# Fitting a minibinder to a hydrophobic patch on an AhpC/TSA family protein

A proline stands where a loop turns into a helix on our target, a bacterial AhpC/TSA family protein. Its ring begins a largely hydrophobic stretch, which a 64-residue minibinder faces with three helices.

Target sequence: MKGGHQPVGTKQMQSKLKTGDNAPDFTFDTPWEGGLKFYQVADGMPSVIIFLRYKGCPVCQLQMVDLRRDIDILKSRGAQVFVILQSSPYTVDSWTNKEDWPFLIICDPEGSIYQLYHVSTGNPIRLIHPAVLATGIKARFRGFKHGKFEGKETQLPAAFVIDRSKTICFAHYGKNATDVPKPAVLASYI

Starting binder: MSEGEKEERKRLRKEAIRLLIEAQKKAGQESEEAVEMFRRWAKGYTIEQLKLAIERLENILARQ

A model of the two together, with the target as the first chain:
Amino acid sequence: MKGGHQPVGTKQMQSKLKTGDNAPDFTFDTPWEGGLKFYQVADGMPSVIIFLRYKGCPVCQLQMVDLRRDIDILKSRGAQVFVILQSSPYTVDSWTNKEDWPFLIICDPEGSIYQLYHVSTGNPIRLIHPAVLATGIKARFRGFKHGKFEGKETQLPAAFVIDRSKTICFAHYGKNATDVPKPAVLASYI
Amino acid sequence: MSEGEKEERKRLRKEAIRLLIEAQKKAGQESEEAVEMFRRWAKGYTIEQLKLAIERLENILARQ
Repeated sequence: MKGGHQPVGTKQMQSKLKTGDNAPDFTFDTPWEGGLKFYQVADGMPSVIIFLRYKGCPVCQLQMVDLRRDIDILKSRGAQVFVILQSSPYTVDSWTNKEDWPFLIICDPEGSIYQLYHVSTGNPIRLIHPAVLATGIKARFRGFKHGKFEGKETQLPAAFVIDRSKTICFAHYGKNATDVPKPAVLASYI
Repeated sequence: MSEGEKEERKRLRKEAIRLLIEAQKKAGQESEEAVEMFRRWAKGYTIEQLKLAIERLENILARQ
């Protein structure tokens, strides 16, 4: 009997990534360049990866603007910063220019990178959490308007700090749409 | 705390709870605990917050 009976096609139940795990490599598109590889882009550098929802969401727009404002603490520690959206390259390119952002914007409309990092959807209650509603009202007050809906509406955010050896140093799976660590918190893991 | 504002908030809370139950069912994530947690949160919501919550829940339900 040959010992090659390993089940092929067995459904894999994946748990969340955690500190000490290898960060999965992936191929990605920005709005302006395609076919980039995470390990190549981040070679020799620590990385911060932030999963948001989609460009049309005012909360996500606010989070990107606030990250841009506060990014220096991450960059001063040598980190490459990536923001992943469910938005298509077309949607983001139509909204903004590459030069406006000190971080890479990754477009994952098929959700393959979300799936790879086990960044899941959640219960609808998480979109109506007090903090999410407060942030949504704040975003409207600051002039952010809701745009095109893209991807899964119940998609939750996440954030990872990854060292230069591609080992996860910090993993945060957001409990609601606003639950993304501040740059200073992320920086403390670099 | 006018009588009209109390009635409007009560109406909006009931509508938001109804929509949450429907949205959870659509997402395959029904949870009585989540509904009870929202009931507690919603007692403190302003009319503006309740309207935004309803809008978000309606968007979930509309995206077939």

All structures and binding effects here are computed rather than measured, and may be mistaken. Each variant is made from the running best and compared with it. Residues numbered up to 64 are the binder's; those above 120, including that proline, Pro124, are the target's.

## 1. Ile60Phe

Ile60, in helix 3, rests against the target's Pro124, Leu127 and Glu153. The predicted verdict on Ile60Phe is neutral, so isoleucine stays. The ring keeps the first two contacts and trades Glu153 for Thr154, while binder Gln29 loses a hydrogen bond to the Asn123 backbone. These changes may roughly cancel.

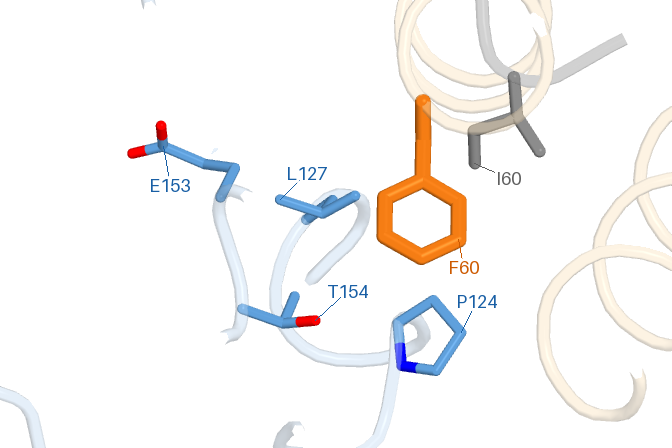
Ile60Phe, with the old side chain gray, the new one orange, and target Pro124, Leu127, Glu153 and Thr154 blue. Dashes in these pictures mark polar contacts in a single prediction; a bond that most other predictions lack is treated as absent in the text.

## 2. Ala53Lys

Ala53, also in helix 3, sets its methyl group against target Ile128 and Leu133. The prediction flags Ala53Lys as a possible large loss of affinity. The binder can no longer be placed reliably on the target. A long, charged side chain probably finds neither room nor a polar partner here.

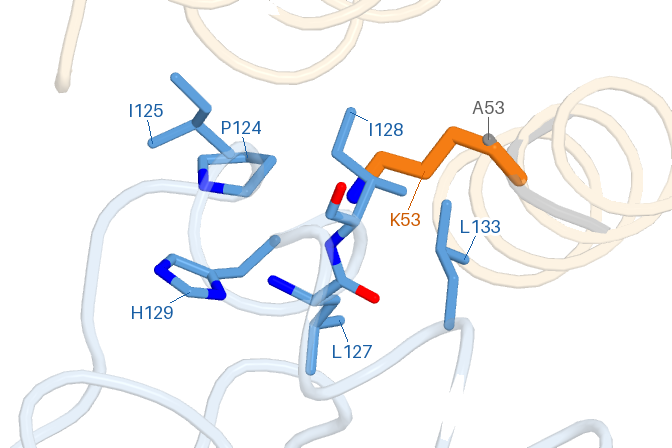
Ala53Lys overlaid on the earlier design's pose, with target residues including Ile128 and Leu133.

## 3. Met37Lys

Met37, in helix 2, only grazes target Ile125. What Met37Lys does to predicted binding is essentially nothing, and it is not kept. Lysine lies more fully against Ile125, presumably through its hydrocarbon stem, to no evident benefit.

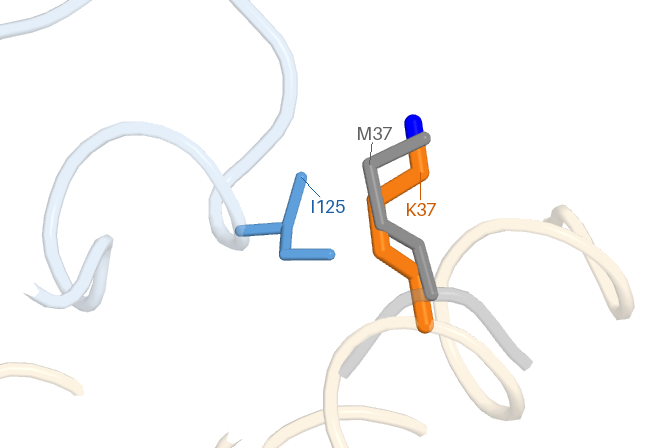
Met37Lys beside target Ile125.

## 4. Met37Glu

The same methionine, at the fringe of Ile125, now becomes an acid. The computed outcome of Met37Glu is a large gain in binding, making this the running best. Glutamate hardly meets Ile125 either, so the contacts do not explain the gain. Longer-range electrostatics or an effect on the binder's own helix might contribute.

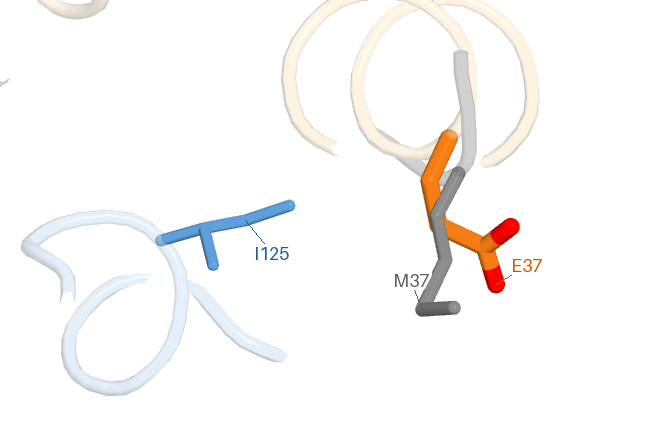
Met37Glu beside target Ile125.

## 5. Ala34Ile

Ala34, in helix 2, sits against target Ile125. Following Ala34Ile, the binder is expected to bind far less tightly. Isoleucine touches Asn123 as well as Ile125, but binder Gln24 loses its hydrogen bond to Asn123. The branched side chain seems to crowd that polar pairing.

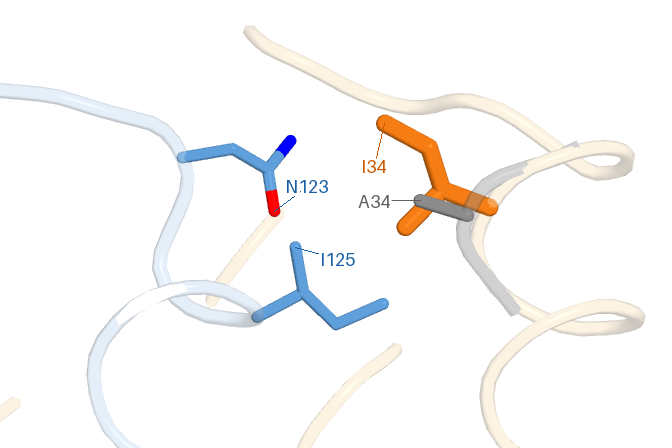
Ala34Ile with target Asn123 and Ile125.

## 6. Trp41Val

Trp41 spreads from helix 2 across target Ile125, His129 and Pro130. For Trp41Val, the predicted verdict is a loss. Valine makes no lasting contact with the target, most likely because it cannot span the gap that the broad indole fills.

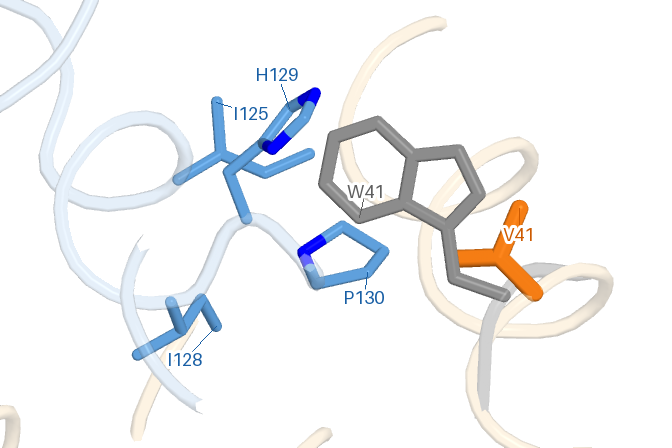
Trp41Val with target Ile125, Ile128, His129 and Pro130.

## 7. Arg63Glu

Arg63, in the binder's tail, leans on target Phe149 and hydrogen-bonds to the backbone of Phe149 and Gly151. Arg63Glu is flagged for a possible drop in predicted affinity. Glutamate finds a hydrogen bond to the Glu153 backbone, but brings two negative charges close together. Repulsion and the loss of arginine's contacts probably both count.

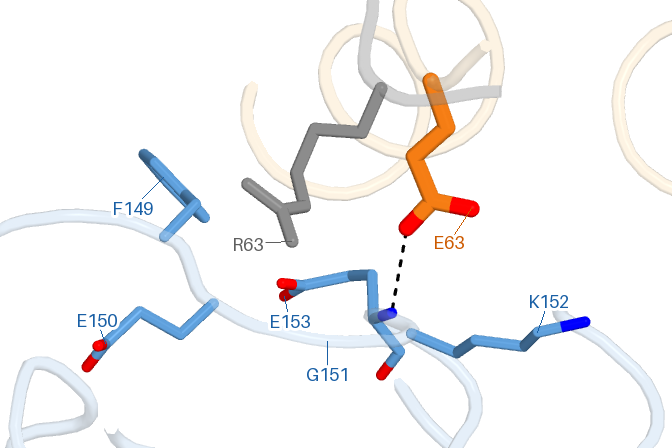
Arg63Glu with the target segment from Phe149 to Glu153.

## 8. Glu37Asp

Glu37, adopted in helix 2, just brushes target Ile125. What Glu37Asp does to modelled binding is reduce it, so glutamate remains. Aspartate has the same charge and the same marginal contact, so neither accounts for the difference. Its shorter reach or weaker preference for helices may.

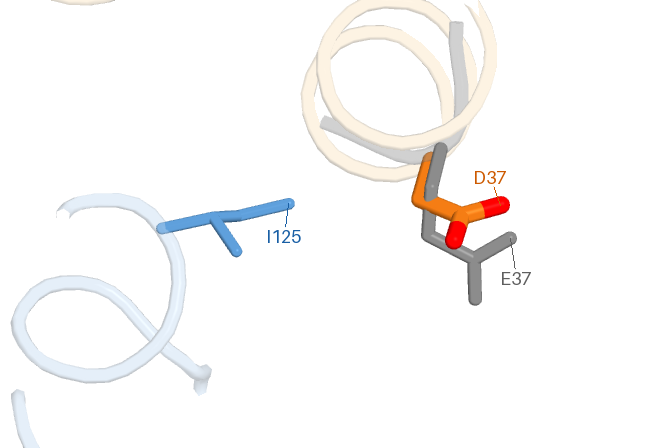
Glu37Asp beside target Ile125.

## 9. Ala27Tyr

Ala27, late in helix 1, touches target Pro124. The outcome of Ala27Tyr is a predicted gain in binding, and tyrosine joins Glu37 in the running best. It keeps Pro124 and reaches Thr154, which binder Ile60 ceases to touch. This position apparently has room for a ring to cover more of the target.

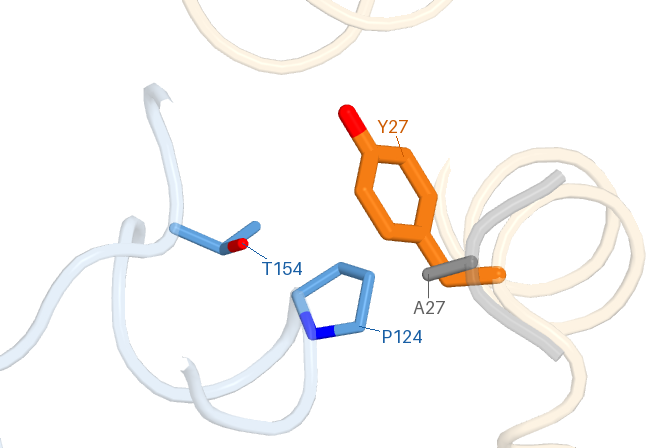
Ala27Tyr with target Pro124 and Thr154.

## 10. Tyr45Lys

Tyr45, in the loop between helices 2 and 3, hydrogen-bonds to the backbone of target Ile128 and lies against Pro130 and Leu133. After Tyr45Lys, binding is predicted to be far weaker. No dependable bound arrangement emerges. Flexible, charged lysine presumably cannot replace a ring that both covers nonpolar surface and positions a hydroxyl.

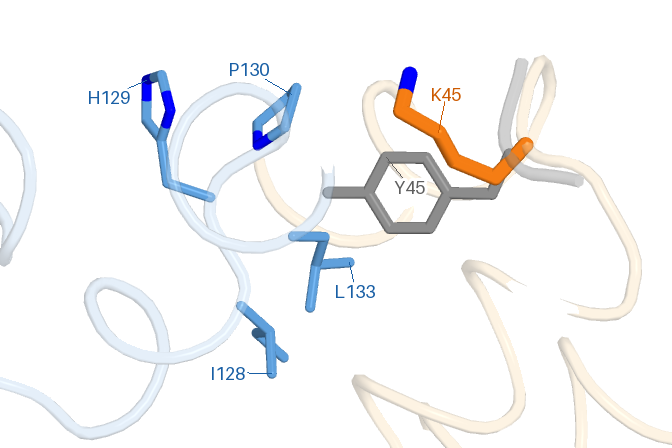
Tyr45Lys overlaid on the earlier design's pose, with target Ile128, His129, Pro130 and Leu133.

## 11. Ala23Lys

Ala23, in helix 1, faces target Pro124. The computed verdict on Ala23Lys is a large loss. Lysine still touches the proline, but binder Arg63 loses its hydrogen bond to the Gly151 backbone and a salt bridge with Glu153. Accommodating lysine's bulk and charge may disturb how the tail sits.

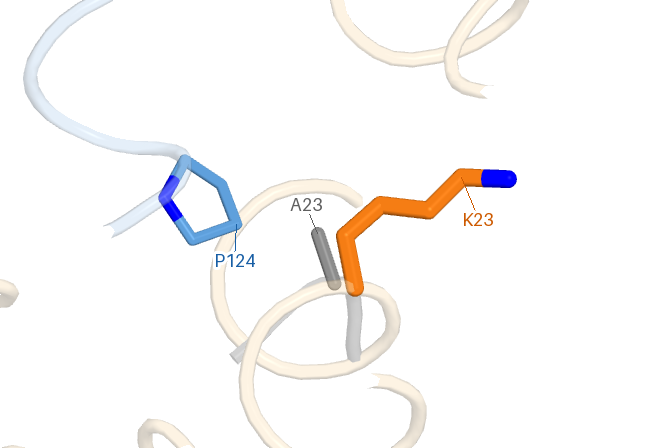
Ala23Lys beside target Pro124.

## 12. Ile60Phe

Ile60 contacts target Pro124, Leu127 and Glu153, now in a binder carrying Tyr27 and Glu37. Here the prediction flags Ile60Phe as a possible affinity gain, and it enters the running best.

Phenylalanine keeps all three contacts and adds Thr154. Binder Tyr27 leaves Thr154, hydrogen-bonds to Thr121 and settles against Gly122 and Asn123, while binder Gln29 gives up its packing against Asn123. The new ring plausibly steers Tyr27 toward that loop, which would explain why the same mutation is neutral with alanine at 27. A mutation's value can depend on its neighbors.

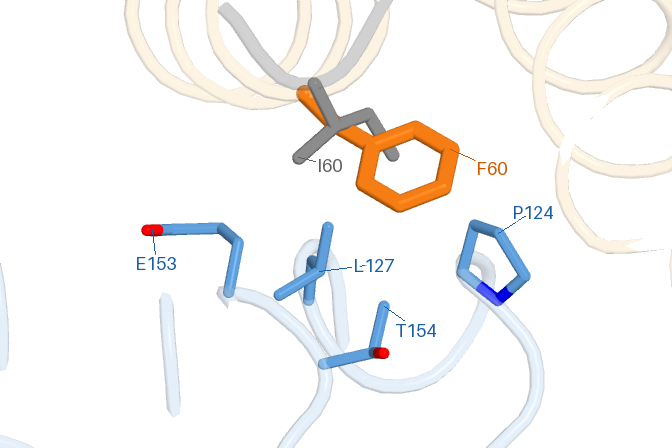
Ile60Phe with target Pro124, Leu127, Glu153 and Thr154.

## 13. Glu48Met

Glu48, early in helix 3, lies against target Ile137. What Glu48Met does to predicted binding is next to nothing, so glutamate stays. Methionine retains Ile137 and adds Phe141, but this contact may be too peripheral to matter.

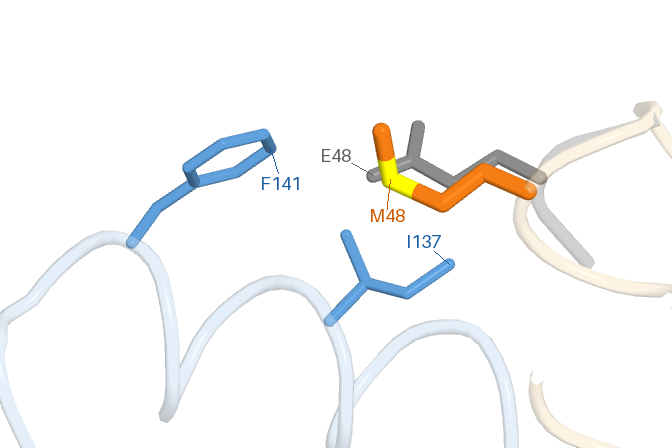
Glu48Met with target Ile137 and Phe141.

## 14. Leu57Phe

Leu57, in helix 3, meets target Ile128. The modelled outcome of Leu57Phe is a large loss of binding. The ring touches both Pro124 and Ile128, and binder Leu20 loses those same two contacts. The larger residue appears to displace a well-fitted neighbor.

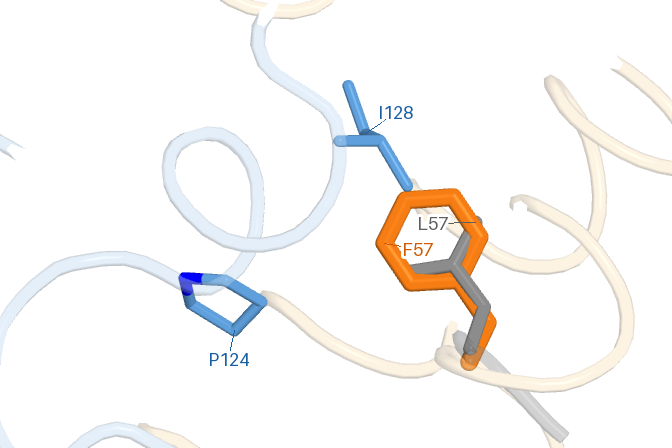
Leu57Phe with target Pro124 and Ile128.

## 15. Leu20Tyr

Leu20, in helix 1, nestles among target Pro124, Ile125 and Ile128. Following Leu20Tyr, the binder is expected to hold the target far less tightly.

The binder shifts, with tyrosine hydrogen-bonding to the Ile128 backbone and touching Ile128, Pro130 and Leu133. Binder Gln29, Glu37 and Phe38 pick up contacts, but Ala23 leaves Pro124 and Gln24 loses its hold on Asn123. Tyrosine is probably too large for leucine's niche.

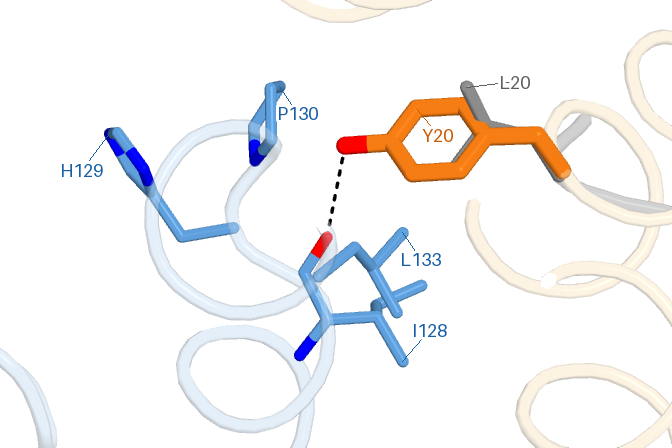
Leu20Tyr, with the old binder overlaid on the new pose, beside target Ile128, His129, Pro130 and Leu133.

## What this target wants from a binder

The best design overall is Ala27Tyr/Met37Glu/Ile60Phe, predicted to bind far better than the start, with a confidently modelled interface.

Final binder: MSEGEKEERKRLRKEAIRLLIEAQKKYGQESEEAVEEFRRWAKGYTIEQLKLAIERLENFLARQ

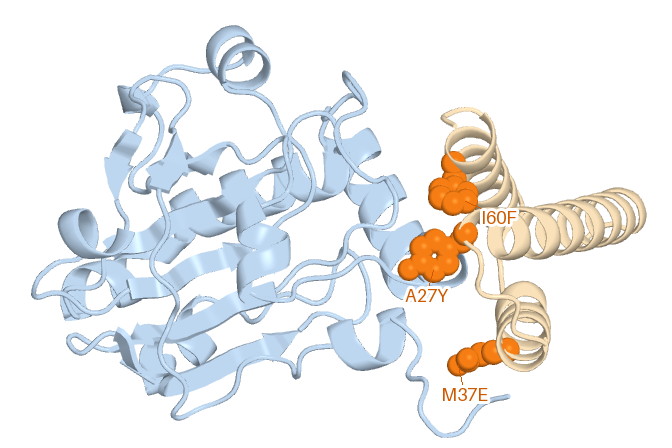
The final complex, with the target pale blue, the binder pale orange and the side chains that differ from the start as orange spheres.

The predictions favor a close nonpolar fit over target Pro124, Ile125, Ile128 and Leu133, with leucines at binder positions 20 and 57 and alanines at 23, 34 and 53. Around that core they favor aromatics: Trp41 for breadth, Tyr45 for packing and a backbone hydrogen bond, and Tyr27 together with Phe60 near Pro124.

Among polar residues, they favor preserving the hydrogen bond from binder Gln24 to target Asn123, and keeping Arg63 beside target Phe149 and Glu153. At position 37, glutamate does best of the residues tried, for reasons the contacts leave open.

The predictions argue against added bulk in the core, lysine at 23, 45 or 53, a small side chain at 41, and an acid at 63. They also discourage adding a contact at the cost of those that Leu20 and Gln24 already make.